Minibinder design against a clostridial L7Ae-family protein

This site asks a binder to satisfy exposed backbone along a strand, cover nonpolar side chains and accommodate the charges around them. The target is a ribosomal L7Ae/L30e/S12e/Gadd45 family protein from Clostridia, possibly a single domain of it, and the binder is a 76-residue minibinder. All structures and binding effects here are computed, not observed.

Target sequence: MSDAKVWGLIGLASRAGQVASGESACEIALRRGEAALVLLDEGASAGARKALSDACVYRGVPLFIVEAGRIAASIGKPGRMAAAVKPGSLAQQLQRLLQPDSNI

Starting binder: ESIAEKLFKMLANNLLNISSLRKLVKKLSEEDFKELRRLVEKRLKEKPSKALEWYFEDVKRAYERVKREEEEEEEQ

Structure prediction before any mutation:
Amino acid sequence: MSDAKVWGLIGLASRAGQVASGESACEIALRRGEAALVLLDEGASAGARKALSDACVYRGVPLFIVEAGRIAASIGKPGRMAAAVKPGSLAQQLQRLLQPDSNI
Amino acid sequence: ESIAEKLFKMLANNLLNISSLRKLVKKLSEEDFKELRRLVEKRLKEKPSKALEWYFEDVKRAYERVKREEEEEEEQ
Repeated sequence: MSDAKVWGLIGLASRAGQVASGESACEIALRRGEAALVLLDEGASAGARKALSDACVYRGVPLFIVEAGRIAASIGKPGRMAAAVKPGSLAQQLQRLLQPDSNI
Repeated sequence: ESIAEKLFKMLANNLLNISSLRKLVKKLSEEDFKELRRLVEKRLKEKPSKALEWYFEDVKRAYERVKREEEEEEEQ
């Protein structure tokens, strides 16, 4: 996705302390019920992909795969391949922007 | 617009929620899946995308799993 509004909201959430970033931090957030959605960089390792995908599926947490470098740029942390956004109004806004057509 | 075309647009725009794949793939006929594969393969030749590759791999895996489960239920 290339929607500037999505990435602006991710950056805002990060500045507000509402983003856990990195594979381990995302897994911890998922186990604690502190992730409303997860983003994964398309350049992430196969191991990271499997671990986060399995965890999100098990927990019922939305997971989206995104273009390379977008997460790191939005949160200002080079090399970060994954991000979990905490529950809240910013997460709800993100979900509305990212929500697929449910009539498929 | 077919279900295959709608799903392809979601994959190509990074709007597919991986956690809901089982529900989505249950709605696919074999014809729908073949058309989705065709659209994905065509797009990847035009514009390589690792995300699109990963999305389709996950869709394919979920689809094959659901179809095996349905076949097993019909047998016993």

In the starting model, the binder loop after helix 1 runs along the target strand carrying L63 to I65. Binder helix 4 sits by target E42 and R49, while helices 1 and 2 meet the target's terminal I104. Each round mutates the best design so far and is compared with it.

Round 1 pairs N17D in the loop with K50R in helix 4, which at a quick pass seems to hurt predicted binding badly. Binder N17 lay against target P62 and F64 and hydrogen-bonded to the L63 backbone, while binder K50 touched target E42. The variant has no reliable placement. Aspartate cannot donate a hydrogen bond as asparagine does, but either mutation could be responsible.

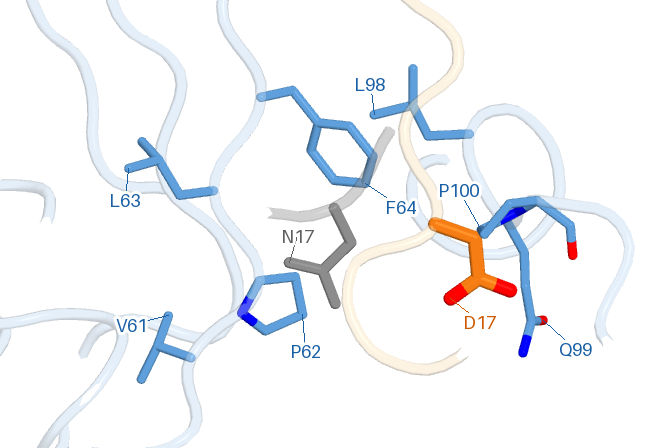
N17D laid onto the earlier pose near target P62, L63 and F64, with the old side chain gray, the new one orange and target residues blue. Throughout, dashed lines are the polar contacts of just the one model drawn; a bond that most other predictions lack is treated as absent in the text.

Round 2 tries N14Q in the loop, and the computed consequence is much weaker binding. Binder N14 hydrogen-bonded to the backbone of target M1 and I65, and the variant loses a dependable pose. In this setting, an extra methylene may carry the amide past its partners.

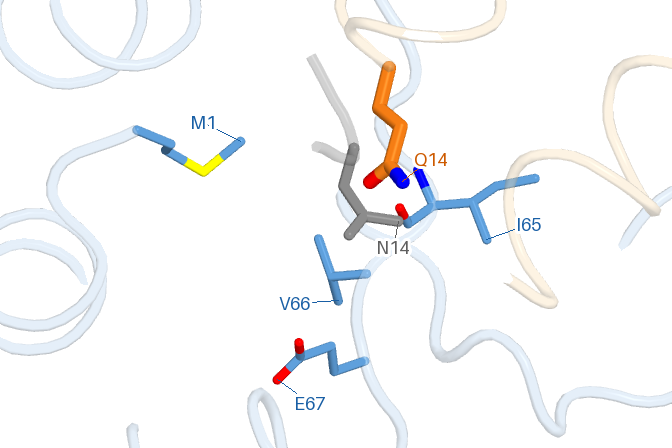
N14Q with target M1, I65, V66 and E67.

In round 3, the binder with the loop mutation S20E is predicted to fall far short of the best design so far. Binder S20 had no persistent contact with the target, so lost contacts cannot explain why the pose becomes uncertain.

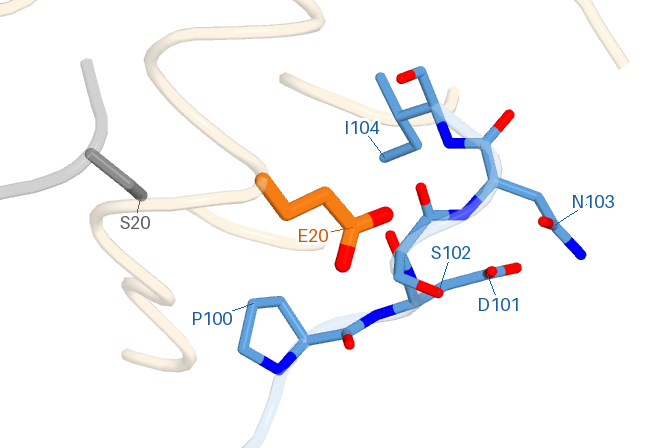
S20E laid onto the earlier pose beside target P100 to I104.

Round 4 applies W54A in helix 4, which is predicted to be highly detrimental. The binder's tryptophan rested against target L40, E42, A44, R49 and I65. No convincing complex remains, probably because a methyl group cannot fill the space of an indole ring.

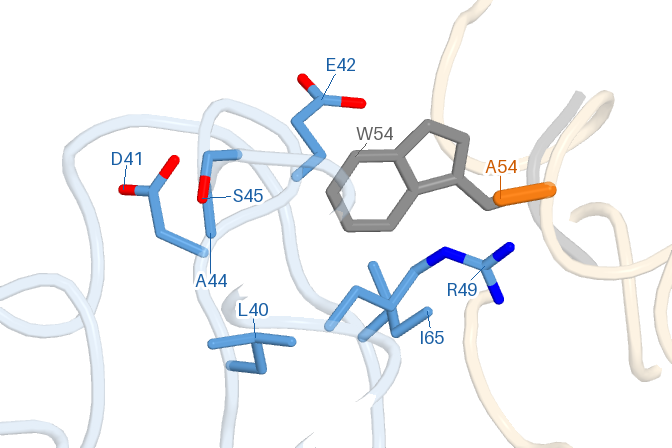
W54A among target L40, E42, A44, R49 and I65.

Round 5 is I18V in the loop, and my read of the model is a probable large loss in affinity. Binder I18 paired backbone to backbone with target L63 and pressed its side chain against L63 and I65. Valine could make the same backbone bond, so the uncertain pose suggests that the missing carbon matters for packing.

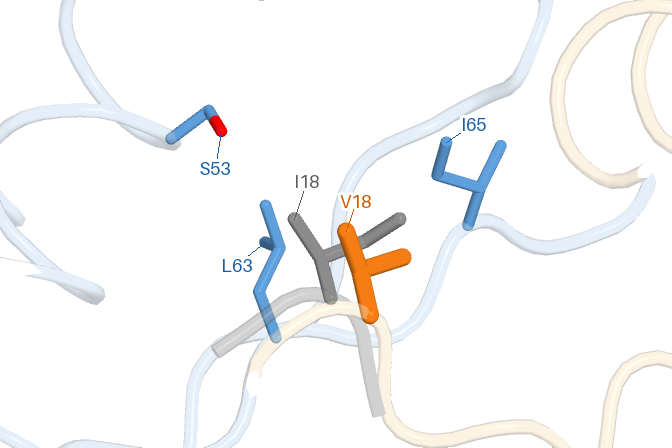
I18V with target S53, L63 and I65.

Round 6 makes N13Q in helix 1, which on first inspection seems to hurt predicted binding. Either amide only grazes target M1. Elsewhere, binder M10 loses its contact with target P100, so the cost may be indirect.

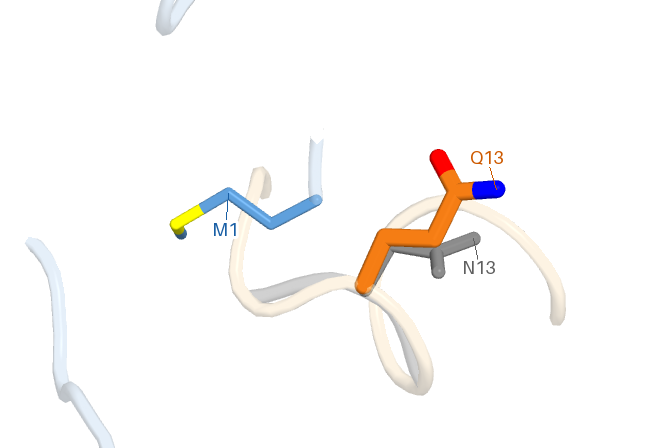
N13Q beside target M1.

Round 7 makes S19A in the loop, with strengthened binding as the modelled result. The binder's serine hydrogen-bonded to the backbone of target C56 and V61, whereas alanine lightly brushes C56, V57, V61 and P62. A methyl may suit this largely nonpolar patch better than a hydroxyl, which is costly to strip of water. Binder M10 loses target P100 here too, so that loss alone is a doubtful explanation for round 6. S19A is carried forward.

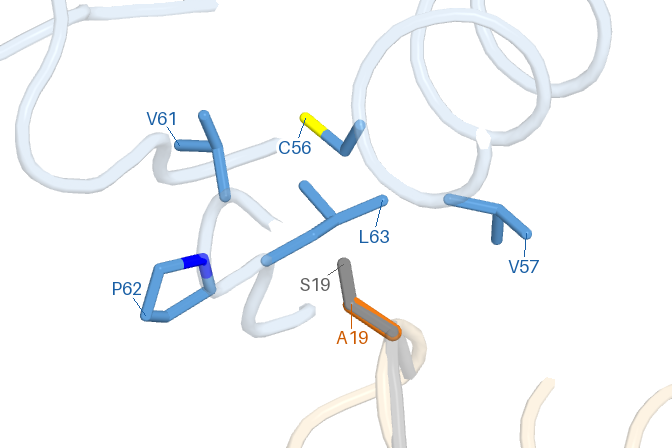
S19A with target C56, V57, V61, P62 and L63.

In round 8, the binder carrying I3H in helix 1 underperforms the best design so far in the prediction. Histidine packs against target I104, which isoleucine only skimmed, but binder K27 loses its hydrogen bond to the I104 backbone. The new contact may not repay that loss.

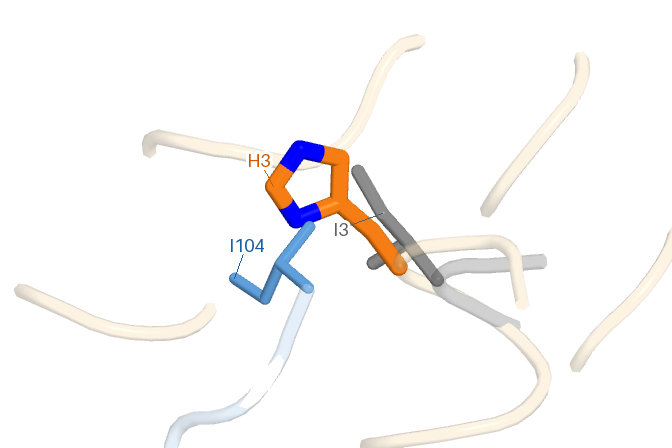
I3H beside target I104.

Round 9 combines N17M in the loop with K27M in helix 2, a pair predicted to be very damaging. Methionine cannot reproduce the side-chain hydrogen bonds from binder N17 and K27 to the backbone of target L63 and I104. The variant finds no secure pose, and the two effects cannot be separated.

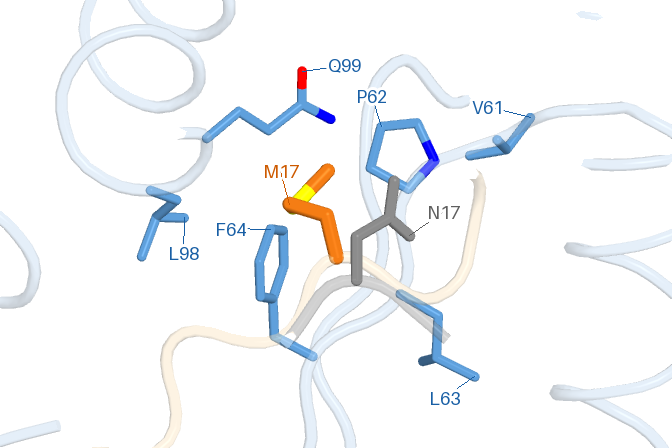
N17M laid onto the earlier pose near target P62, L63 and F64.

Round 10 tests L16I in the loop, and I read the calculation as a likely steep drop in affinity. Binder L16 made only glancing contact with target L63 and F64, which does little to explain the unresolved pose. Branching next to the backbone might distort the loop.

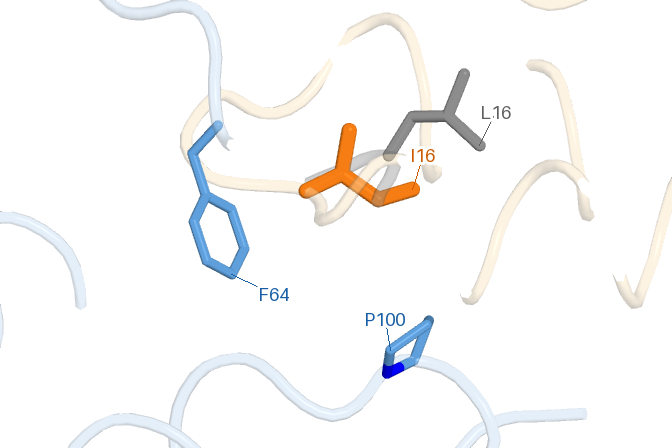
L16I with target F64 and P100.

Round 11 brings A51I into helix 4, which at a glance seems to hurt modelled binding severely. Binder A51 sat against target E42 and hydrogen-bonded to it through its own backbone. The variant cannot be placed reliably, perhaps because isoleucine crowds this close approach.

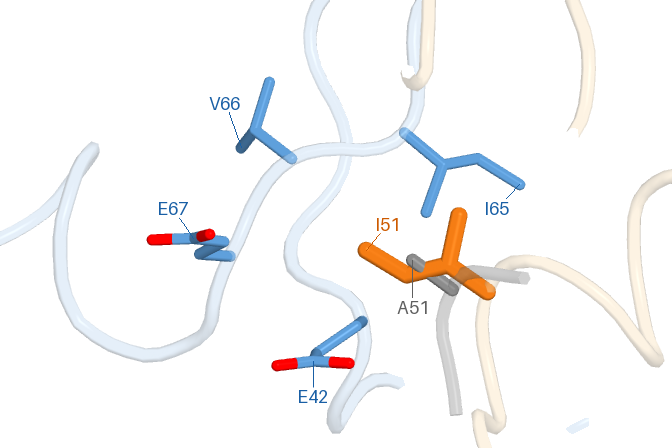
A51I with target E42, I65, V66 and E67.

Round 12 makes Y55L in helix 4, and the predicted consequence is greatly weakened binding. The binder's tyrosine both packed against target I65 and hydrogen-bonded to its backbone. Leucine has neither the ring nor the hydroxyl, a plausible reason why no trustworthy pose emerges.

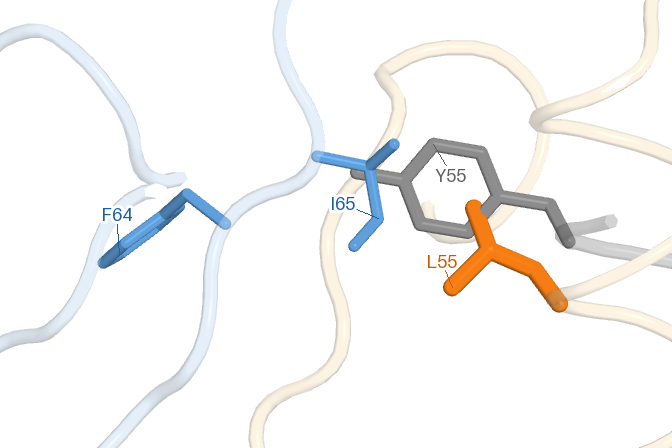
Y55L with target F64 and I65.

In round 13, the binder with I18R in the loop is expected to bind far less well than the best design so far. Arginine replaces the hydrocarbon that lay on target L63 and I65 with a long, charged group, and the docking becomes uncertain. Together with I18V, this suggests a need for a closely fitting nonpolar side chain.

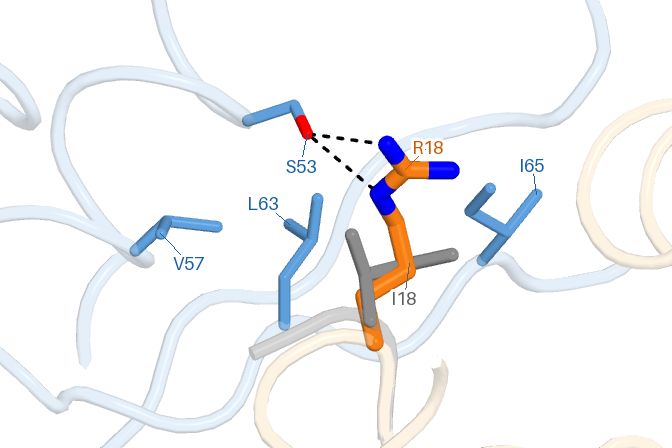
I18R with target S53, V57, L63 and I65.

Round 14 applies K6L in helix 1 and D58H in helix 4, together predicted to be strongly detrimental. Binder K6 was only loosely in touch with target N103 and I104, while binder D58 formed a salt bridge with target R49. No clear pose survives. Removing the carboxylate is a plausible cause, though K6L may contribute.

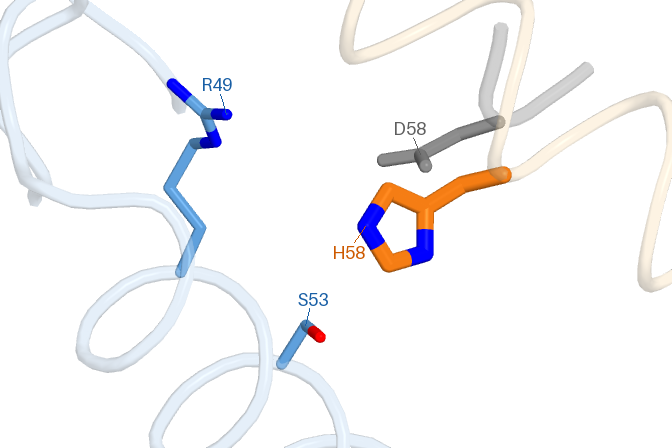
D58H with target R49 and S53.

Round 15 joins the loop mutations L15F and L16I, and my reading of the prediction is probably a major loss in affinity. Binder L15 lay on target L98 and binder L16 skirted L63 and F64, but the variant has no settled position. L16I was similarly damaging alone, so this says little about phenylalanine.

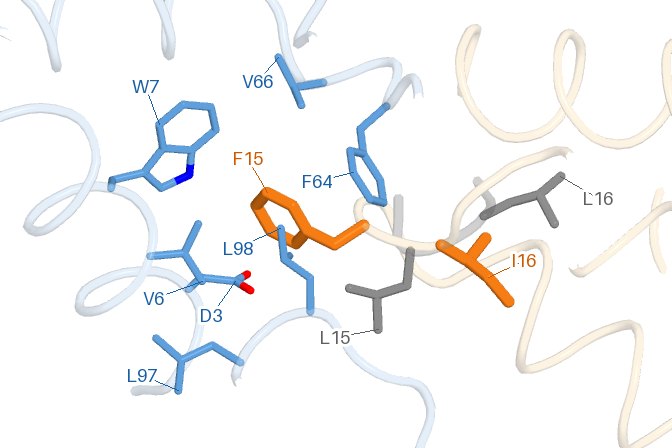
L15F and L16I with target D3, V6, F64, L97 and L98.

Round 16 tries M10S in helix 1, which on a quick look seems to hurt computed binding heavily. The binder's methionine packed against target I104, which serine scarcely reaches. Binder N14 also loses its contacts with target M1, and binder W54 loses target L40. Nonpolar bulk here may help seat the wider interface.

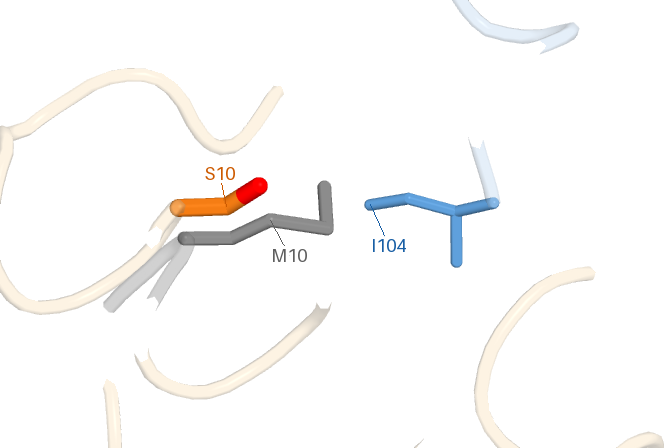
M10S beside target I104.

Round 17 makes L15R in the loop, and the predicted effect is stronger binding. Arginine keeps the leucine's contact with target L98, adds packing on P100, forms a salt bridge with D3 and hydrogen-bonds to the L97 backbone. Its hydrocarbon stem apparently stands in for leucine while its charged tip reaches new partners. L15R is carried forward.

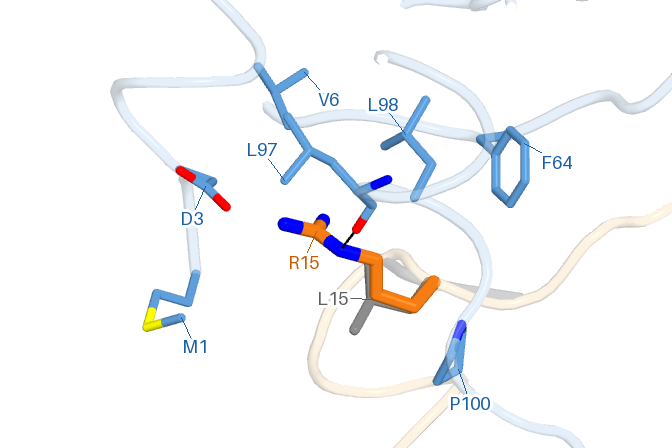
L15R with target D3, L97, L98 and P100.

In round 18, the binder with M10L in helix 1 and N14Q in the loop is predicted to outbind the best design so far. Binder M10 lay on target P100 in the preceding model, whereas L10 packs against I104. Binder Q14 trades asparagine's hydrogen bond to the target I65 backbone for one to the E67 backbone and rests on V66. Binder A19 also settles against target C56 and V57. Neither mutation can be credited alone. N14Q fared very poorly in round 2, so its effect seems to depend on M10L, the mutations kept since then, or both. The pair is kept.

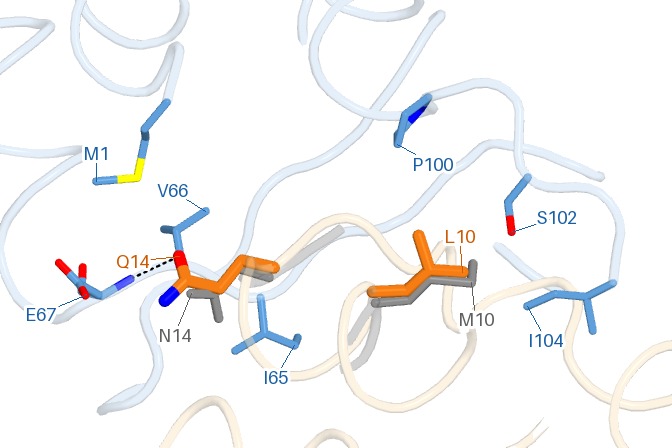
N14Q and M10L with target I65, V66, E67, P100 and I104.

The best design overall carries M10L, N14Q, L15R and S19A. It has a confidently modelled interface and is predicted to bind far better than the start.

Final binder: ESIAEKLFKLLANQRLNIASLRKLVKKLSEEDFKELRRLVEKRLKEKPSKALEWYFEDVKRAYERVKREEEEEEEQ

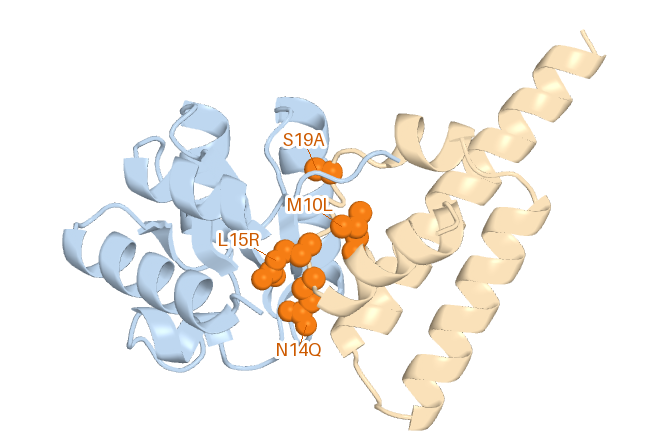
The final complex, with the target pale blue, the binder pale orange and the side chains that differ from the start as orange spheres.

The predictions favor a binder loop fitted closely to the target strand, with isoleucine at position 18 against target L63 and I65 and leucine retained at 16. They favor a small nonpolar residue at binder position 19 beside target C56 and V57, and arginine at 15 reaching target D3 and L97. Binder position 10 suits a sizeable nonpolar side chain, and glutamine at 14 is supported only alongside the other final mutations.

In binder helix 4, the models favor a small residue at 51 by target E42, tryptophan at 54 over target L40 and I65, and tyrosine at 55 bonding to the I65 backbone. Binder N17 and K27 hydrogen-bond to target backbone, and binder E57 and D58 pair with target R49. These look worth keeping, though none was tested alone. The predictions disfavor shrinking binder positions 10, 18 or 54, losing the tyrosine at 55, crowding 51, and placing arginine at 18 or glutamate at 20. Even mild substitutions at lightly contacting positions, such as N13Q and L16I, carry a predicted cost.